Q: What surface does this 83-residue minibinder cover on its target, a thioesterase domain-containing protein from Chitinibacteraceae?

Target: MTQAWTLWSKAMAEKALPGYFGEVMAWFEGLPQCKTLGLRHVASEAGKVTLELPFQEALIGNPETRVVHGGAVTTLIDTASGTSLFTLLPAPEAIATLDLRIDYLRPAKPDAPIFCTAECYRLTEHIAFTRATAYQDDIAKPVAYAVATFARGTSHGKEA

Starting binder: SEAFKREAKGLLDFMLQYIDSEDDYQYAREILLKRKNNVSGEDAKVVQEQIDLLDEFRKNVDLNDPDSIAKTKEKIFKAIFAN

The two are predicted to dock like this:
């Protein structure tokens, strides 16, 4: 890959997020469900958000098996997927999950955080499409893979 | 300033979807107040209008009644997504 191509790719990765993104991310982090789980924003760039679900003993449904509750992973994925839209949308808008399909590939290990990197890979006038990978220390061995679709609100249809 | 008005409406519509308790309402209000303090003039008036709309929503919903919340959320959903 040429030097010029590498510099162009770096510039696109550093593209500024919408000015409102911080407010939206703060709103999500402050919701009771996200606060209870301790979800935190790790990184974002145009089209992508990475969130962390830190380990807590309260996330273990059975102390003997130490299996992380599947609902916590689902919430991590849904939140990361929804917030990924706000790295691209020119203004905040209401969104609604139309479909979320999760393939649980491996059990999450206890005593370690779970990350989710979600990408909005297609954005139409009315629908957004996302994909997400939940993982711990090795993204090549993910805990879960998900795809989702979201309805966009009528903000672009509420002219006047 | 039209872009700012659209942004303000979008943010409010977005937050209203997630208000299920008094704490959620207070948190949303805090966010809007911070936003108002970071702008001036006509933009501050726009944000104040959004605060007033949030307060009107709060007056018209009983956040201790799941049926009131569900009914209000259905109305909001239809207004936002039915077009």
């Amino acid at each position: 890959m040429t030097q010029a191509w590498t510099l162009w790719s770096k510039a696109m990765a550093e593209k500024a997020l919408p000015g409102y993104f911080g407010e939206v991310m703060a709103w999500f982090e402050g919701l009771p469900q996200c606060k209870t789980l301790g979800l935190r924003h790790v990184a974002s760039e145009a089209g992508k958000v990475t969130l962390e679900l830190p380990f807590q003993e309260a996330l273990i449904g059975n102390p003997e098996t130490r299996v992380v509750h599947g609902g916590a992973v689902t919430t991590l994925i849904d939140t990361a997927s929804g917030t990924s839209l706000f790295t691209l949308l020119p203004a905040p808008e209401a969104i609604a999950t139309l479909d979320l399909r999760i393939d649980y590939l491996r059990p999450a290990k206890p005593d370690a955080p779970i990350f989710c990197t979600a990408e909005c890979y297609r954005l139409t006038e009315h629908i957004a499409f996302t994909r997400a990978t939940a993982y711990q220390d090795d993204i090549a061995k993910p805990v879960a893979y998900a795809v989702a679709t979201f309805a966009r609100g009528t903000s672009h249809g509420k002219e006047a | 300033s039209e872009a700012f008005k659209r942004e303000a409406k979008g943010l409010l519509d977005f937050m209203l979807q997630y208000i299920d308790s008094e704490d959620d309402y207070q948190y949303a209000r805090e966010i809007l107040l911070k936003r108002k303090n970071n702008v001036s003039g006509e933009d501050a008036k726009v944000v104040q209008e959004q605060i007033d709309l949030l307060d009107e929503f709060r007056k018209n919903v009983d956040l201790n009644d799941p049926d009131s919340i569900a009914k209000t959320k259905e109305k909001i959903f239809k207004a936002i997504f039915a077009n």

A: It covers a largely hydrophobic patch around target V24, W27, F28 and F86, plus neighbouring stretches around A94 and T154, using its first, second and fourth helices. All structures and binding outcomes here are computed, not measured.

Q: Does A79I hurt binding?

A: No, it is predicted to help greatly, and becomes the current lead. In helix 4, alanine only grazes target T154 and K158, and isoleucine has no steady contact. The binder shifts, bringing its E7, L11 and D13 to target Y20, E23 and H156, so the benefit may be indirect.

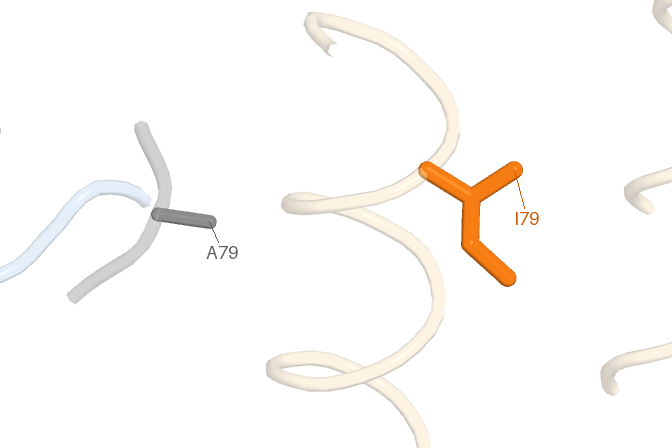
A79I, with the old binder laid onto the new pose, the old side chain gray and the new orange; target residues, blue in other close-ups, are too distant to appear. Only one of the repeated predictions is pictured each time, with dashes for its possible hydrogen bonds; the text goes by what most predictions agree on, which may be fewer bonds.

Q: Is M15I+A28W+R35N favourable?

A: No, it is predicted to be very unfavourable, with no reliable pose. Binder M15 and A28 normally meet target W27, while R35 forms a salt bridge with target E23. Crowding and the lost charge are both plausible causes.

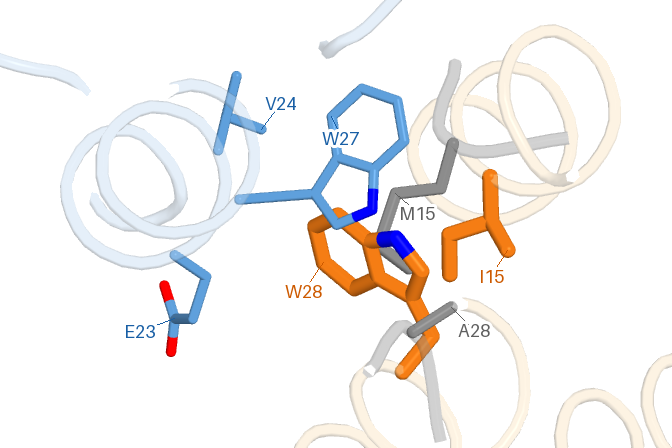
A28W and M15I beside target E23, V24 and W27.

Q: Is binding worse or better with M15F?

A: Better, by prediction, and the change is kept. This helix 1 position rests against target W27 before and after; an aromatic ring may fit the tryptophan's flat surface well.

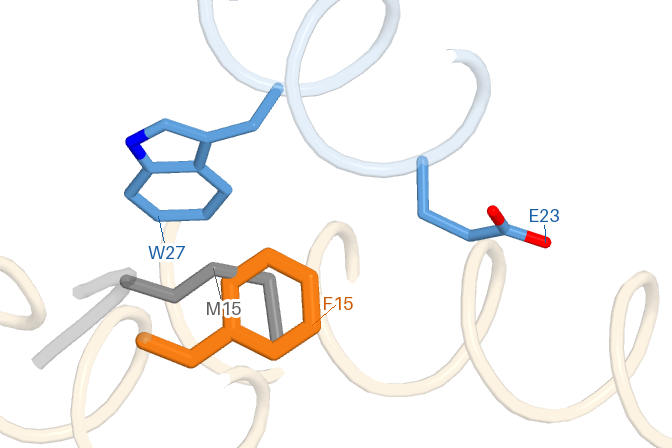
M15F beside target E23 and W27.

Q: Could F14M+F15M+F77A cost the binder some grip?

A: No, the modelled grip tightens, making this the current lead. Binder M14 keeps phenylalanine's partners, including target V24, W27, F28 and F86, and the restored M15 still meets target W27. Binder A77 gives up packing against target H156, while Y18 gains target F28 and L31. No single change can take the credit.

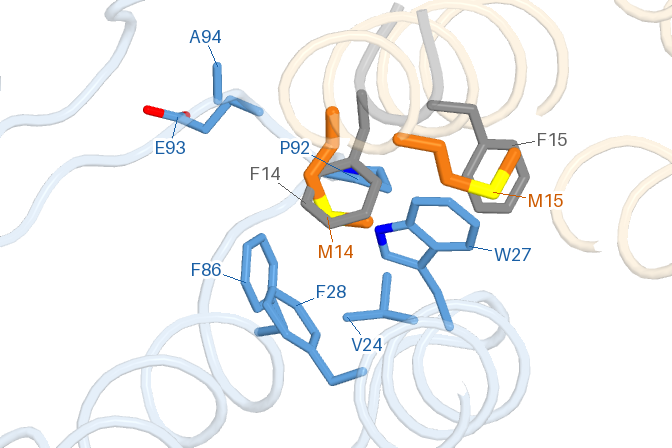
F14M and F15M near target V24, W27, F28 and F86.

Q: Would skipping M15I mean missing a better binder?

A: No, predicted binding declines, so methionine stays. Both side chains touch target W27, but isoleucine branches near the backbone and may fit less well than methionine or phenylalanine.

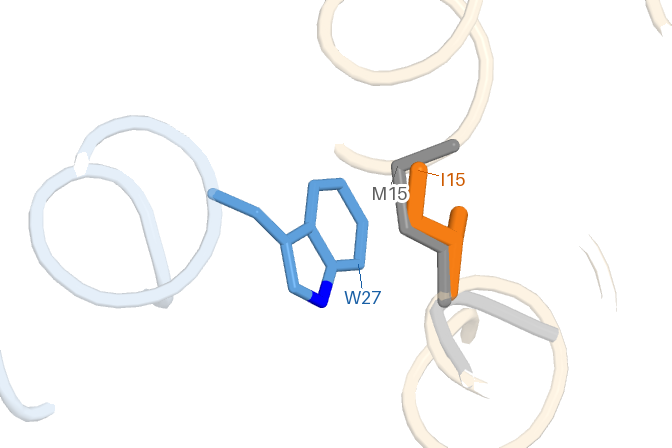
M15I beside target W27.

Q: Does Y27L hurt binding?

A: No, predicted binding is essentially unchanged, and the current lead stands. In helix 2, leucine still covers target W27 and G30 but loses tyrosine's hydrogen bond to the target A26 backbone, suggesting that bond is dispensable.

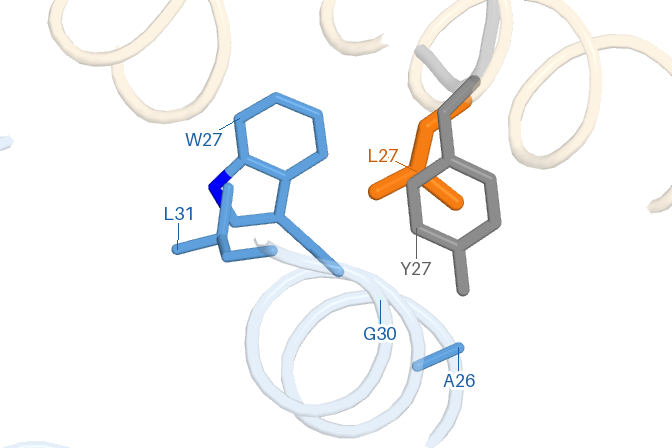
Y27L near target A26, W27, G30 and L31.

Q: Is E74Q a favourable change?

A: It is predicted to be neutral and is not kept. Either side chain lies against target H156 from helix 4, so the negative charge seems unimportant.

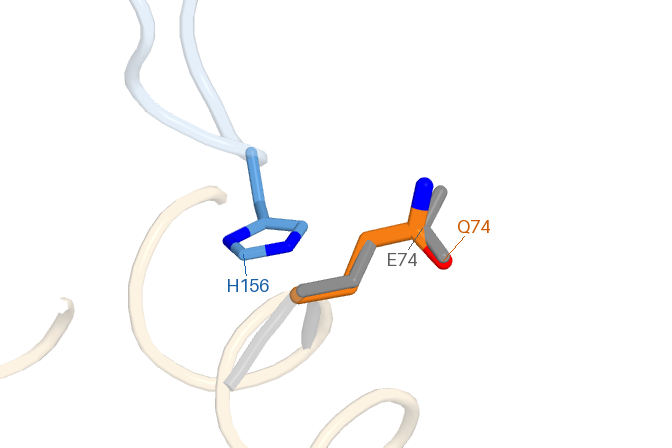
E74Q beside target H156.

Q: Is binding worse or better with G10S+Q17H+A28F?

A: Far worse, by prediction, with no dependable pose. In the current lead, G10 skims target P92 and E93, Q17 meets target A94, and A28 meets target W27. Enlarging the small residues may obstruct a close approach, but the cause is not isolated.

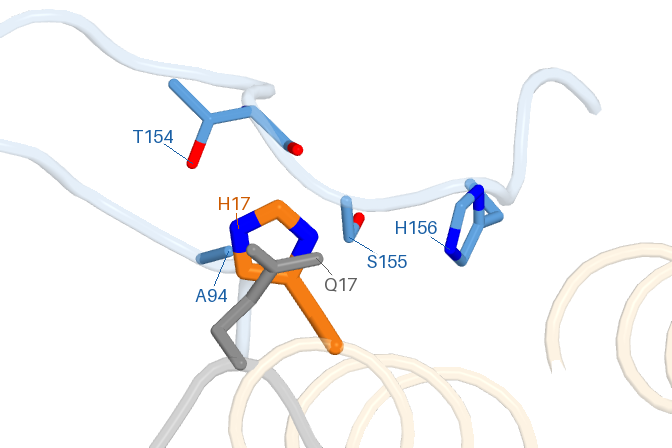
Q17H near target A94, T154, S155 and H156.

Q: Could R35I cost some grip?

A: Yes, the modelled grip loosens. Isoleucine still touches target E23 from helix 2 but cannot replace arginine's salt bridge, which probably explains the decline.

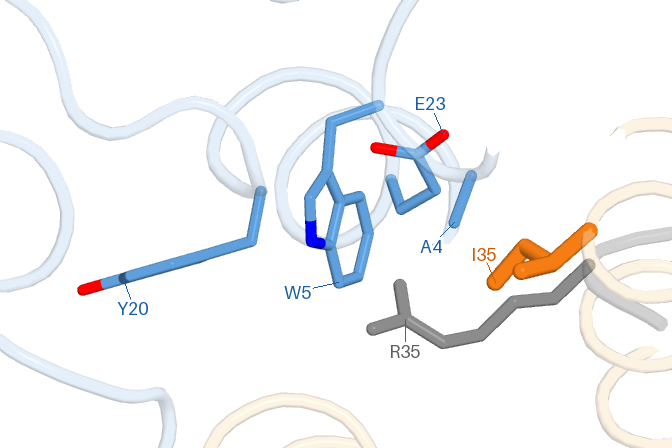
R35I near target A4, W5, Y20 and E23.

Q: If I drop D13L, do I miss a better binder?

A: No, binding is expected to decline. Aspartate in helix 1 hydrogen-bonds to target S155, whereas leucine finds no stable partner. That alone does not establish the lost bond as the cause.

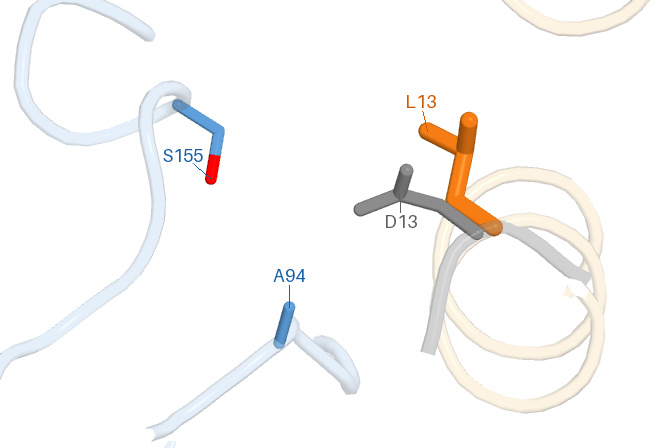
D13L near target A94 and S155.

Q: Does D13F+Y27L+E74Q hurt binding?

A: No, predicted binding is about the same, so the current lead stays. Binder L27 covers target W27, G30 and L31, Q74 loses target H156, and F13 merely brushes target A94. The bond to target S155 disappears here too, so its loss does not readily explain the D13L result.

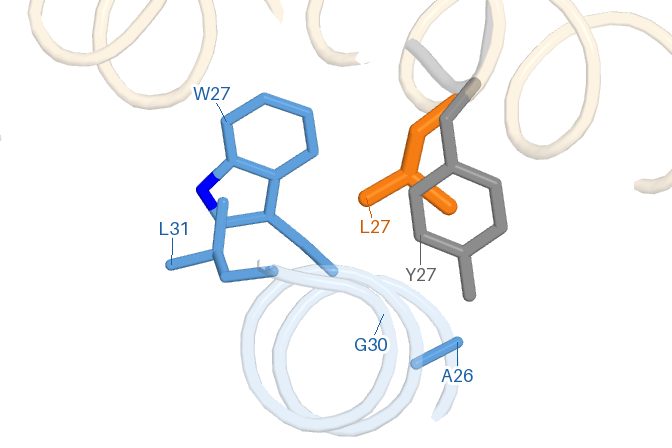
Y27L beside target A26, W27, G30 and L31.

Q: Would you call D24S+G41K+L53N favourable?

A: No, the prediction is unfavourable. Binder S24 settles against target P32, which aspartate only grazes. Binder positions 41, in a loop, and 53, in helix 3, have no lasting target contact either way. The pose shifts, costing helix 1 contacts with target Y20, E23 and S155; losing leucine might disturb the binder's own fold.

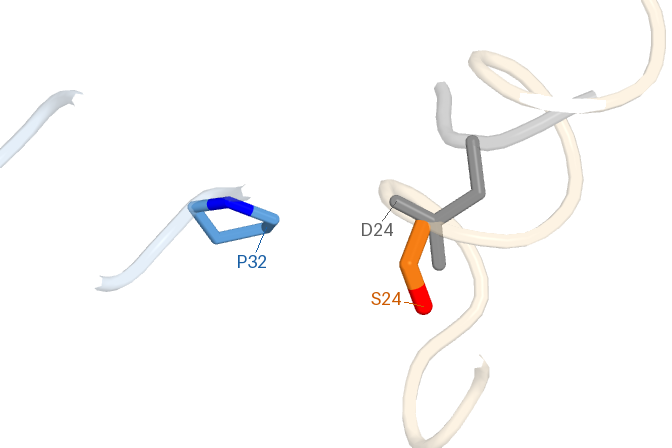
D24S beside target P32.

Q: Is binding worse or better with R6W+Y18W+E74S?

A: Worse, as computed. Binder W18 retains tyrosine's contacts with target W27, F28 and L31, but position 6 loosens from target A91, position 74 leaves target H156, and Q17 loses target A94. The blame cannot be apportioned.

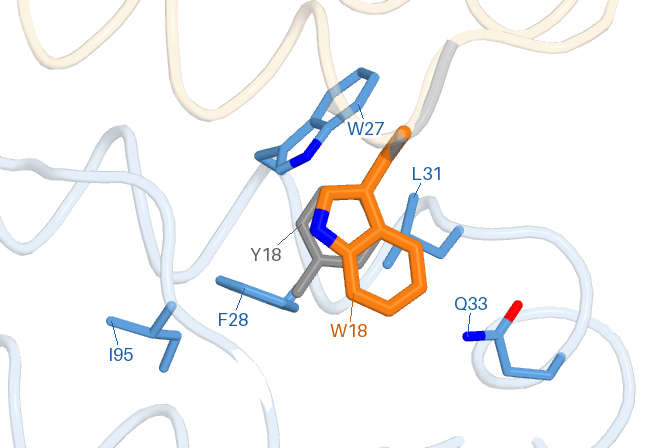
Y18W near target W27, F28 and L31.

Q: Could Q17W+I31Q+A77S weaken the grip?

A: Yes, the predicted grip loosens sharply, and the pose moves. Binder position 17 trades target A94 for A96, and S77 has no steady partner. Binder Q31 keeps target W27 but loses E23. A polar amide may suit this spot less than isoleucine, though the bulk at 17 could also matter.

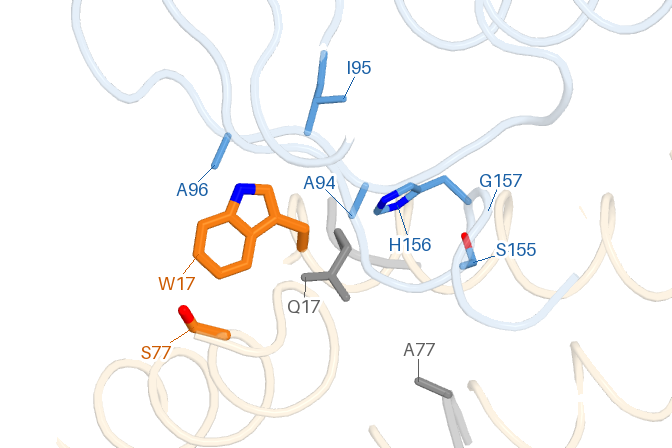
Q17W and A77S near target A94, A96, S155 and G157.

Q: I'm tempted to drop E7L+M14K+M15W. Would I miss a better binder?

A: No, predicted binding falls steeply, and no trustworthy pose emerges. In the current lead, E7 meets target Y20, M15 meets target W27, and M14 nestles in the hydrophobic patch. Burying lysine's charge there is a likely problem, although it is not tested alone.

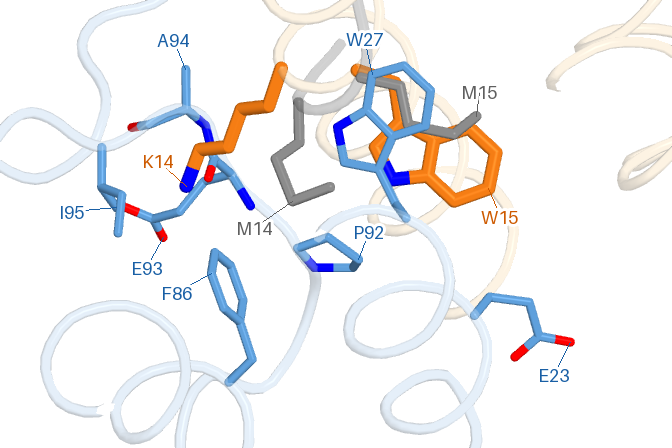
M14K and M15W, laid onto the earlier design's pose, near target E23, W27, F86 and P92.

Q: Does D24M+Y27F+I79A hurt binding?

A: No, it is predicted to help, and becomes the current lead. Where aspartate hardly reaches the target, M24 lies against target W27, L31 and P32. Binder F27 keeps target W27 and G30 without the backbone hydrogen bond, and position 79 returns to alanine, still without steady contact. Wider hydrophobic coverage is a plausible reason, but the changes are not separated.

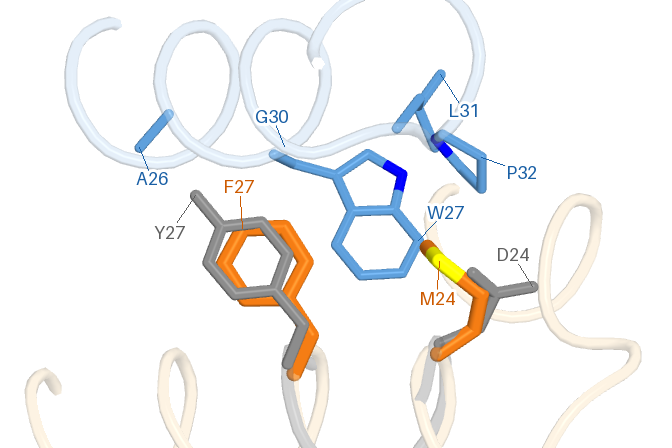
Y27F and D24M near target W27, G30, L31 and P32.

Q: Is L11G+D13E+Y18M favourable?

A: No, it is computed to be unfavourable. Binder E13 keeps the bond to target S155 and adds one to the target A94 backbone, while M18 retains tyrosine's partners. But G11 loses leucine's contact with target E23, and glycine may destabilize helix 1, perhaps outweighing the added bond.

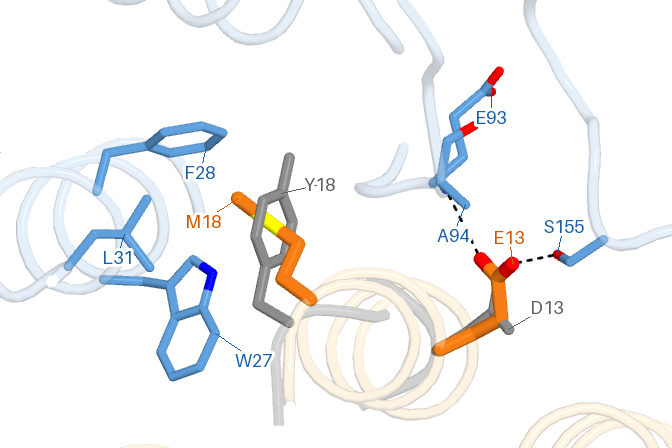
Y18M and D13E near target W27, F28, L31, A94 and S155.

Q: Is binding worse or better with Q17K+A77N+F81E?

A: Much worse, by prediction. Binder K17 still meets target A94, but N77 loses alanine's light contacts, and E81 gives up phenylalanine's packing against target G157 and K158. Removing that ring may loosen helix 4's hold, though the other changes could contribute.

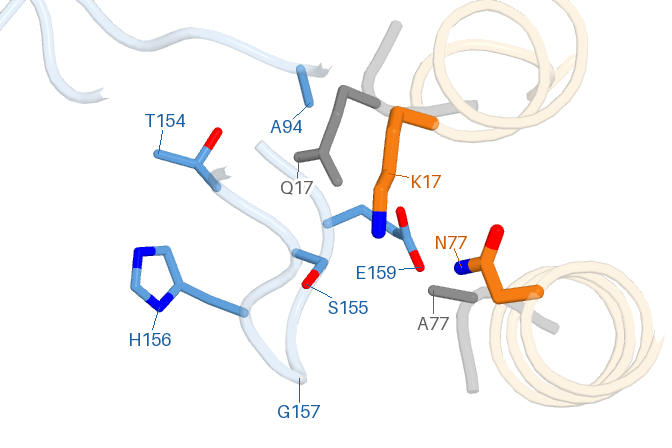
Q17K and A77N near target A94, S155, H156 and G157.

Q: Which design comes out best overall?

A: The one carrying F14M+D24M+Y27F+F77A relative to the start. It is predicted to bind far better than the starting binder, with a confidently modelled interface.

Its sequence: SEAFKREAKGLLDMMLQYIDSEDMYQFAREILLKRKNNVSGEDAKVVQEQIDLLDEFRKNVDLNDPDSIAKTKEKIAKAIFAN

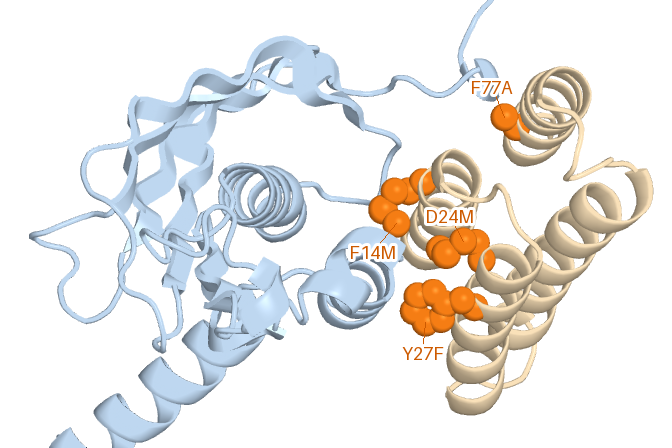
The whole final complex, target pale blue and binder pale orange, with side chains that differ from the start as orange spheres.

Q: What does this target want from a binder?

A: The predictions favour hydrophobic side chains surrounding target W27 and its neighbours. On the binder, that means methionine at 14, methionine or phenylalanine at 15, tyrosine at 18, methionine at 24, an aromatic residue or leucine at 27, alanine at 28 and isoleucine at 31, though several of these are tested only in combination. At the edges, they favour R35 pairing with target E23 and, less certainly, F81 against target G157 and K158.

They disfavour isoleucine at binder positions 15 and 35, and leucine at 13. The combined trials also caution against charge at 14 or 81, bulk at 28 and glycine at 11.